# Shaping a minibinder for Clostridium FliT

The starting design is a 69-residue, three-helix minibinder that lays its second and third helices against the flagellar protein FliT from Clostridium.

Target: MLYEFLKEYRDLNMNIINALNDDNIDLVEELLNKKDKLIKKIETIEYSKQEFKKIVLDLKLNESEKMLNQLSMVKKQEYRKEINSINKGKNANRIYGNTRKNIFLEKFI

Starting design: MESLLELFNEEELLKALKDSALTENFVEDWDKFFEDFVKEDDDDSPATGLKLLAIAVVIIRAIVEQMLS

Computed backbone of the complex, before any changes:
């Protein structure tokens, strides 16, 4: 029972990695919701700390989580770099031409 | 920065992660805490590992929100 849930958790990590590489952010958000639901299922079962640790080692779950963390940071940097490049080179005059309009301020409306 | 376990409350963690510079620190701390949890035989409760996984979800969600901000 715990093994099957943690295996599903690891598989979700790999699916999120694939979705990030595909730039499918909507799918990433859906898969994160599935991880939340899976965590709530694991909360309802009894297990020992040693059982949990053994399964994490067997599945190499820490490695998949580290990969997901690292890829997420890399993708964030790529998205922000591309946005900044577009704004700096191509849209700077439009922003000024629209007077007082600021993309950041519109995000908070 | 304090222990990530002290920030377990999801609402407080999301508030702390609104600063994108802090998100990178949280990722590094999380990786270290999870490695230490797996390697050490200590008196942690059975729920500690699951709490770390819950924190990881919140961290990734914050990074994804920062991708589009």
């Amino acid at each position: 029972m715990l093994y099957e849930f943690l295996k599903e958790y690891r598989d979700l990590n790999m699916n999120i990695i694939n979705a990030l590489n595909d730039d499918n952010i909507d799918l990433v958000e859906e898969l994160l919701n599935k991880k939340d639901k899976l965590i709530k299922k694991i909360e309802t079962i009894e297990y020992s700390k040693q059982e949990f640790k053994k399964i994490v080692l067997d599945l190499k779950l820490n490695e998949s989580e580290k990969m997901l963390n690292q890829l997420s940071m890399v993708k964030k940097q790529e998205y922000r770099k591309e946005i900044n490049s577009i704004n700096k080179g191509k849209n700077a005059n439009r922003i000024y031409g629209n007077t007082r309009k600021n993309i950041f301020l519109e995000k908070f409306i | 920065m304090e222990s990530l376990l002290e920030l377990f409350n999801e609402e407080e963690l999301l508030k702390a992660l609104k600063d994108s510079a802090l998100t990178e620190n949280f990722v590094e701390d999380w990786d270290k805490f999870f490695e230490d949890f797996v390697k050490e035989d200590d008196d942690d409760s059975p729920a500690t590992g699951l709490k770390l996984l819950a924190i990881a979800v919140v961290i990734i969600r914050a990074i994804v929100e920062q991708m589009l901000s």

Binder helix 2 rests Trp30, Phe34 and Phe37 along the target from Lys49 to Glu65, and the acidic loop after it meets target Lys49. Helix 3 adds a mostly hydrophobic face from Leu50 to Leu68.

All structures and binding effects here are computed, not measured. Each variant is made from the best design so far, called the reference, and compared with it.

## 1. Gly49Phe + Leu53Ile

Gly49 grazes target Phe52, while Leu53 packs against target Tyr9, Phe52 and Leu61. Is this variant predicted to bind better, worse or the same?

Far worse. Phe49 reaches target Phe52 and Val56, Ile53 leaves Phe52 and Leu61, and the binder shifts. Added bulk and branching may prevent helix 3 from seating as before.

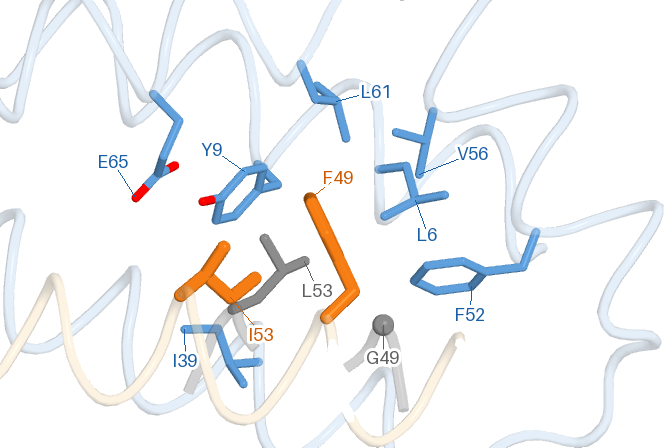
Gly49Phe + Leu53Ile near target Tyr9, Phe52 and Val56, with old side chains gray, new ones orange and target residues blue. Throughout, dashed lines are the polar contacts of just the one model drawn; some don't hold up in repeat predictions, and the text doesn't count them.

## 2. Val27Ile + Ala47Leu

Val27 rests on target Asn69, and Ala47 brushes target Tyr47. Do these mutations raise, lower or preserve predicted binding?

They lower it sharply. The binder moves, both new side chains make only glancing contact, and Asp42 loses its salt bridge to target Lys49. The original pose may lack room for one or both.

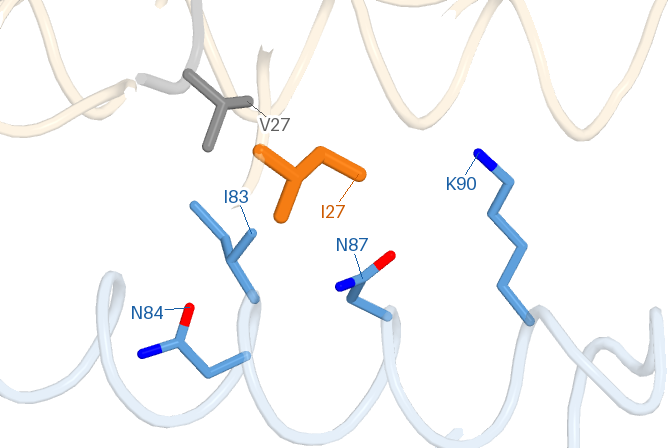
Val27Ile near target Ile83, Asn84 and Asn87, with the old binder laid onto the new pose.

## 3. Glu40Tyr + Arg61Ser

Glu40 makes a backbone hydrogen bond to target Lys53. Arg61 touches target Leu32, hydrogen-bonds to Asn33 and salt-bridges Asp36. Is this variant a predicted improvement?

No, a large regression. Tyr40 keeps the backbone bond, but Ser61 barely reaches target Leu32. Losing arginine's length and charge is the likelier cause.

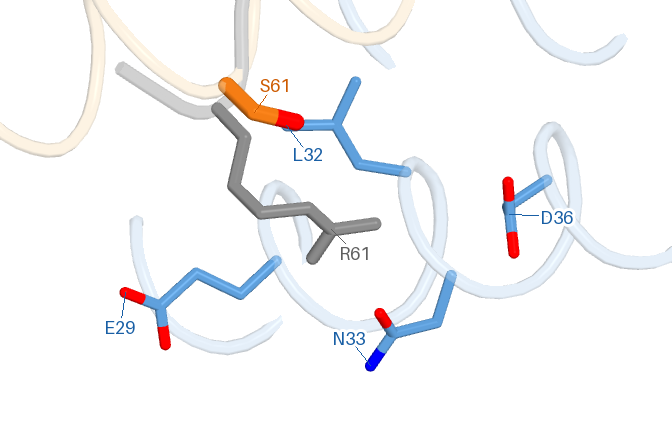
Arg61Ser beside target Leu32, Asn33 and Asp36.

## 4. Trp30Asn + Ser69Trp

Trp30 lies against target Glu65, and Ser69 skims target Arg80. Is this variant expected to gain or lose affinity?

It is expected to lose affinity. Asn30 has no steady contact, and Trp69 only brushes target Ile83. A terminal ring apparently cannot replace one within the interface.

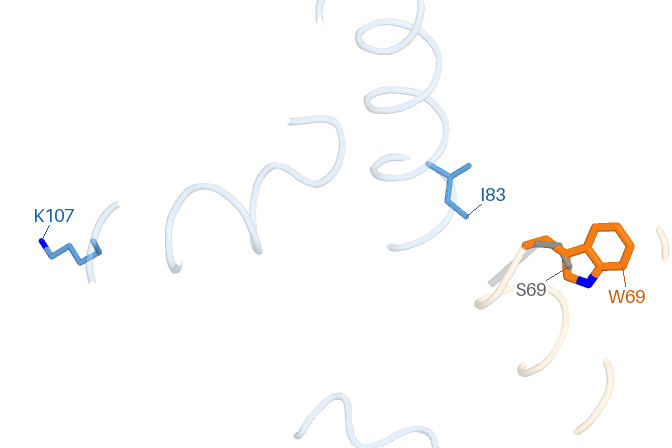
Ser69Trp with target Ile83 and Lys107.

## 5. Gln66Phe + Met67Glu

Gln66 hydrogen-bonds to target Lys76, and Met67 nestles among target Leu20, Ser72, Lys75, Lys76 and Tyr79. Is modelled binding better, worse or unchanged?

Far worse. Phe66 packs against target Lys76 and Arg80 without the hydrogen bond, and Glu67 retains only Lys76. A carboxylate probably suits methionine's partly hydrophobic pocket poorly.

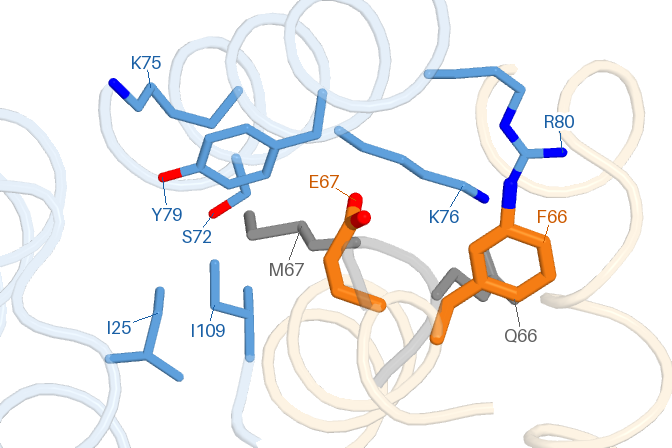
Gln66Phe + Met67Glu among target Ser72, Lys76, Tyr79 and Arg80.

## 6. Phe37Val + Arg61Ala

Phe37 packs against target Lys49, Phe52 and Lys53, while Arg61 holds target Leu32, Asn33 and Asp36. Does shortening both raise, lower or preserve predicted binding?

It lowers it greatly. No reliable pose emerges, so the new contacts are unknown. Two anchors may have gone at once.

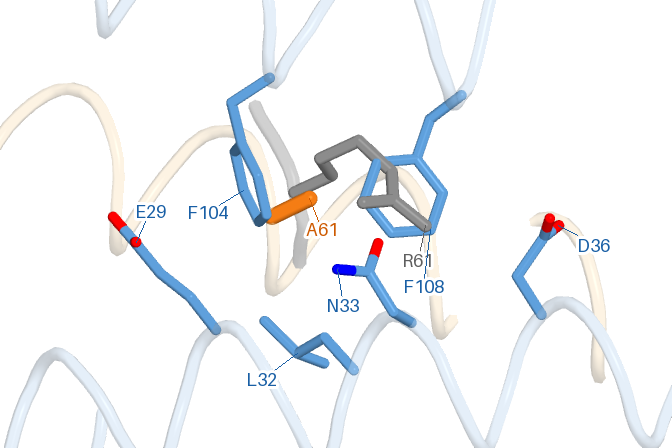
Arg61Ala with target Leu32, Asn33 and Asp36.

## 7. Asp31Gln + Ile60Thr

Asp31 hydrogen-bonds to target Asn69, and Ile60 touches target Leu32, Leu68 and Asn69. Does this variant improve predicted binding?

Yes, and both mutations enter the reference. Gln31 only grazes target Lys66 and Asn69, Thr60 keeps just target Leu32, and binder Asp41 gains a hydrogen bond to target Gln50. These contacts do not readily explain the gain.

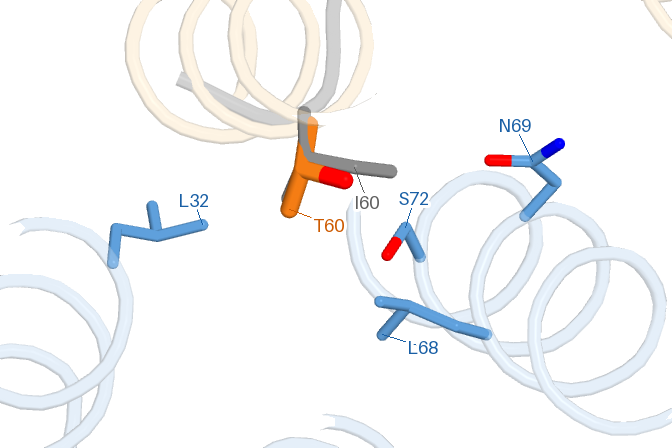
Ile60Thr near target Leu32, Leu68 and Asn69.

## 8. Phe37Val + Pro46Ala

Phe37 sits against target Phe52 and Lys53, and Pro46 against target Tyr47. Is predicted affinity likely to rise or fall?

It falls steeply. Val37 scarcely reaches target Lys53, and Ala46 meets target Lys49 instead. Lost aromatic packing probably matters, though a looser loop could contribute.

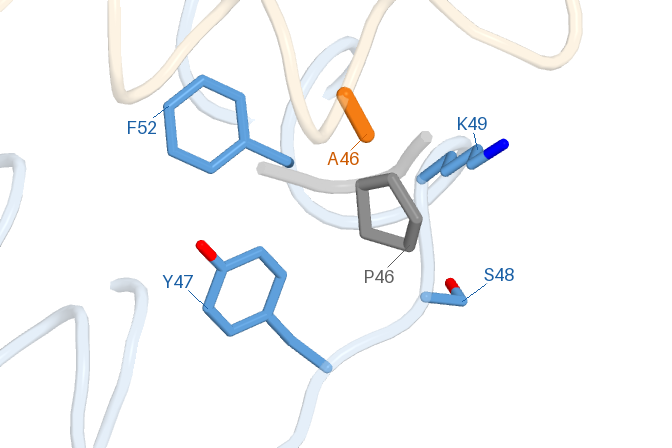
Pro46Ala beside target Tyr47 and Lys49.

## 9. Gln31Asn + Gln66Arg

Gln31 lightly touches target Lys66 and Asn69, and Gln66 hydrogen-bonds to target Lys76. Is computed binding better, worse or the same?

Worse. Asn31 packs against target Lys66. Arg66 gains a backbone hydrogen bond to target Arg80 but loses the bond to Lys76. Positive charge may be unwelcome between these basic residues.

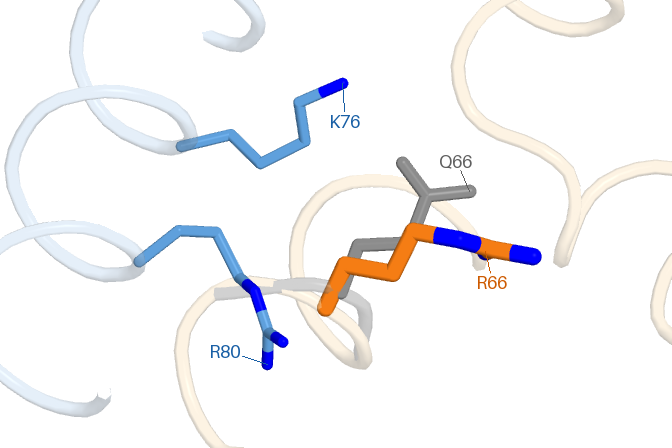
Gln66Arg with target Lys76 and Arg80.

## 10. Trp30Arg + Asp42Pro

Trp30 covers target Glu65, and Asp42 holds target Lys49 through a salt bridge and a backbone hydrogen bond. Does this pair raise, lower or preserve modelled binding?

It lowers it sharply. Arg30 trades its packing for a hydrogen bond to target Asn62. Pro42 has no steady contact, and the loop loses its bonds to target Gln50 and Lys53. Either mutation could be responsible.

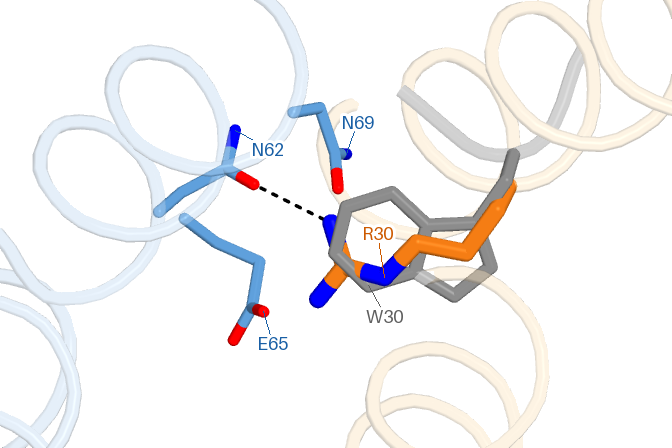
Trp30Arg near target Asn62, Glu65 and Asn69.

## 11. Glu40Val + Gln66Trp

Glu40 has a backbone hydrogen bond to target Lys53, and Gln66 bonds to target Lys76. Is an improvement predicted?

No, a regression. Val40 keeps its bond, whereas Trp66 only packs against target Lys76 and Arg80, and binder Met67 loses target Ser72. The bulky ring may unsettle this end of the helix.

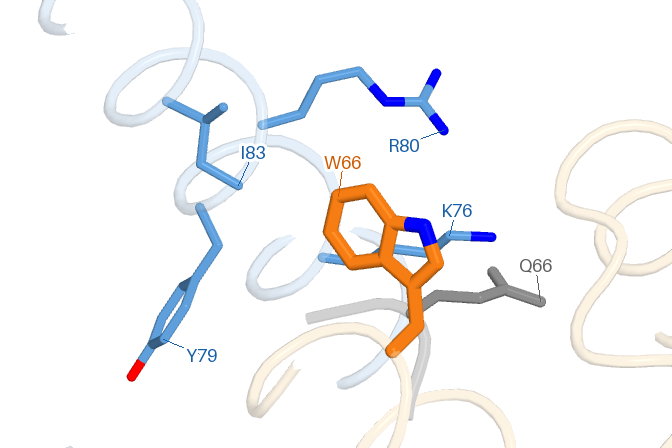
Gln66Trp among target Lys76, Tyr79 and Arg80.

## 12. Leu50Met + Val57Arg

Leu50 contacts target Ile39, Ile42 and Glu43, and Val57 contacts target Lys35. Should we expect a gain or loss of affinity?

A loss is predicted. Met50 swaps target Glu43 for Phe52. Arg57 salt-bridges target Asp36, but backbone hydrogen bonds to target Tyr9 and Lys53 disappear. Accommodating the new side chains seems to disturb contacts elsewhere.

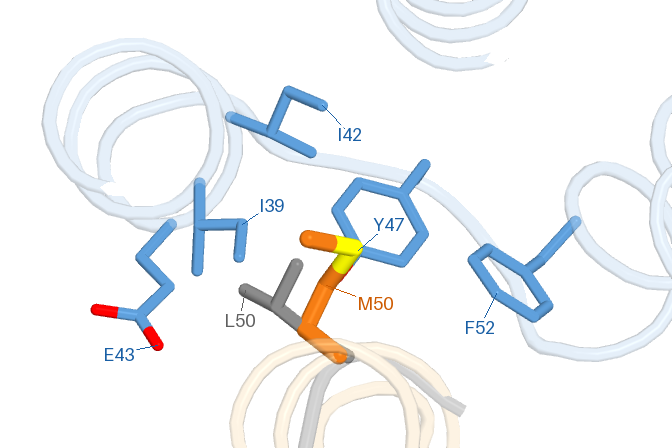
Leu50Met near target Ile39, Ile42, Glu43 and Phe52.

## 13. Leu4Glu + Lys15Glu

Neither Leu4, in the opening loop, nor Lys15, in helix 1, steadily touches the target. Is predicted binding better, worse or the same?

Better, and both mutations join the reference. Neither glutamate makes steady contact, but binder Glu12 now salt-bridges target Lys107 and packs against Phe108, while binder Leu13 meets target Phe104. The effect appears indirect, perhaps because added negative charge favors helix 1 settling there.

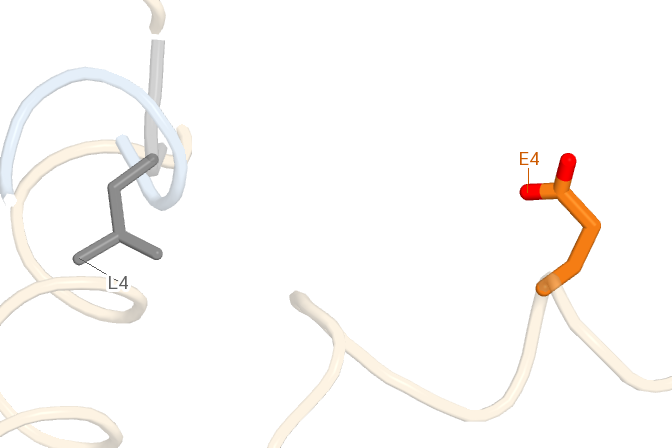
Leu4Glu, with the old binder laid onto the new pose and no target residue close enough to draw.

## 14. Ala21Glu + Val57Ile

Ala21, in helix 2, has no steady contact, and Val57 rests on target Lys35. Do these mutations raise, lower or preserve computed binding?

They roughly preserve it, and the reference stays. Glu21 remains uninvolved. Ile57 adds target Asp36 and Ile39 while binder Ala54 loses Ile39, possibly an even trade.

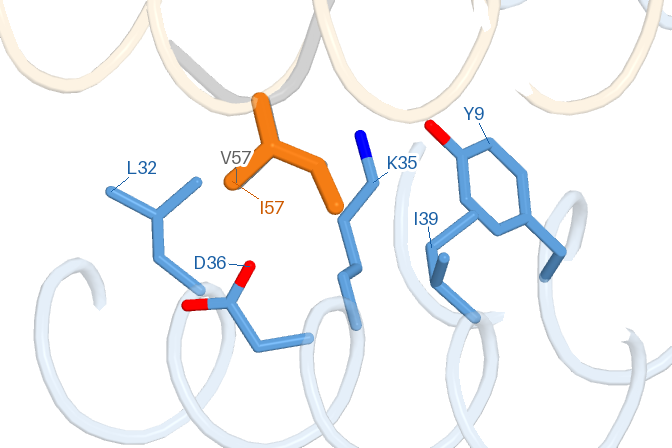
Val57Ile beside target Lys35, Asp36 and Ile39.

## 15. Asp42Pro + Val57Ile

Asp42 now only skims target Lys49 and Lys53, while Val57 still touches target Lys35. Does predicted binding improve?

No, it is about the same, so neither mutation is kept. Pro42 makes a backbone hydrogen bond to target Lys49, and Ile57 adds target Tyr9, Asp36 and Ile39. Proline's tolerance here casts suspicion on Trp30Arg in variant 10, although Asp42 had more to lose then.

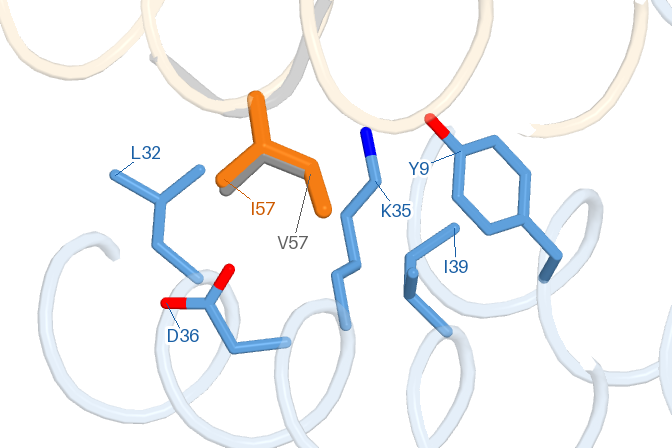
Val57Ile with target Tyr9, Lys35, Asp36 and Ile39.

## 16. Val57His + Ile63Arg

Val57 meets target Lys35, and Ile63 packs against target Ser72, Met73 and Lys76. Is this variant expected to gain or lose affinity?

It is expected to lose affinity. His57 adds target Leu32, Asp36 and Ile39, and Arg63 hydrogen-bonds to target Asn69 and Ser72, but binder Ser20 loses its bond to target Lys76. Burying polar groups may cost more than their contacts repay.

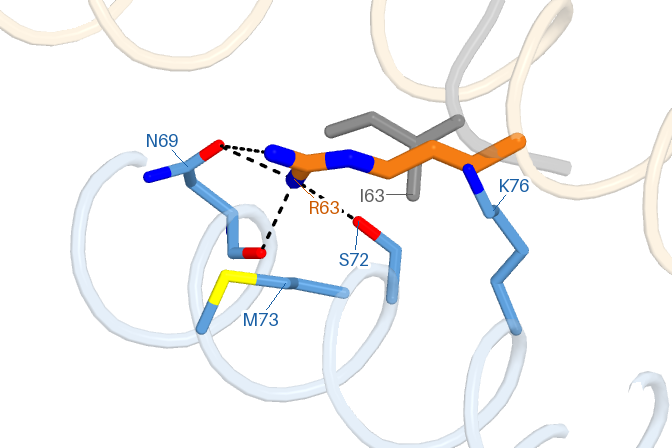
Ile63Arg among target Asn69, Ser72, Met73 and Lys76.

## 17. Ser20Asp + Ala56Ser

Ser20 hydrogen-bonds to target Lys76, and Ala56 grazes target Tyr9 and Glu65. Is modelled binding better, worse or the same?

About the same, so the reference stands. Asp20 salt-bridges target Arg80 and Ser56 hydrogen-bonds to target Glu65, but binder Glu24 loses its salt bridge to target Lys76, and binder Ser69 its backbone bond to Arg80. The exchanges seem to cancel.

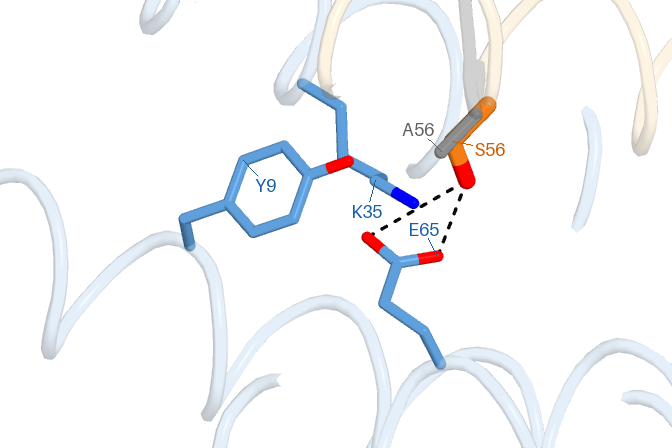
Ala56Ser near target Tyr9, Lys35 and Glu65.

## What FliT wants from a binder

The best design overall is variant 13, carrying Leu4Glu + Lys15Glu + Asp31Gln + Ile60Thr. It is predicted to bind better than the start, with a confidently modelled interface.

Final design: MESELELFNEEELLEALKDSALTENFVEDWQKFFEDFVKEDDDDSPATGLKLLAIAVVITRAIVEQMLS

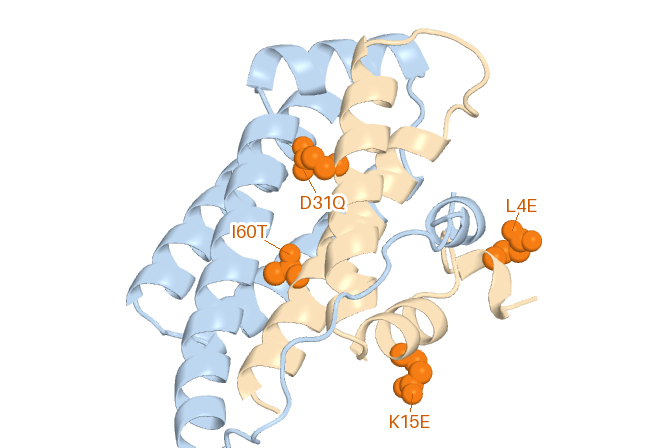
The final complex, with the target pale blue, the binder pale orange and side chains that differ from the start as orange spheres.

Because mutations come in pairs, preferences at single positions are inferences. On binder helix 2, the predictions favor aromatic Trp30 and Phe37, against target Glu65 and Phe52 respectively. On helix 3, they favor leucines at 50 and 53, valine or isoleucine at 57, and hydrophobic Ile63 and Met67. Alongside these, they favor a long, positive Arg61 facing target Asp36 and a neutral, hydrogen-bonding Gln66 facing target Lys76. They also favor Gln31 with Thr60, and glutamates at 4 and 15, which accompany helix 1 engaging target Phe104, Lys107 and Phe108.

The predictions argue against shortening binder residues 30, 37 and 61, adding bulk around 27, 47 and 49, replacing Gln66 with a ring or a positive charge, and putting charges at 57, 63 or 67, even when new contacts form.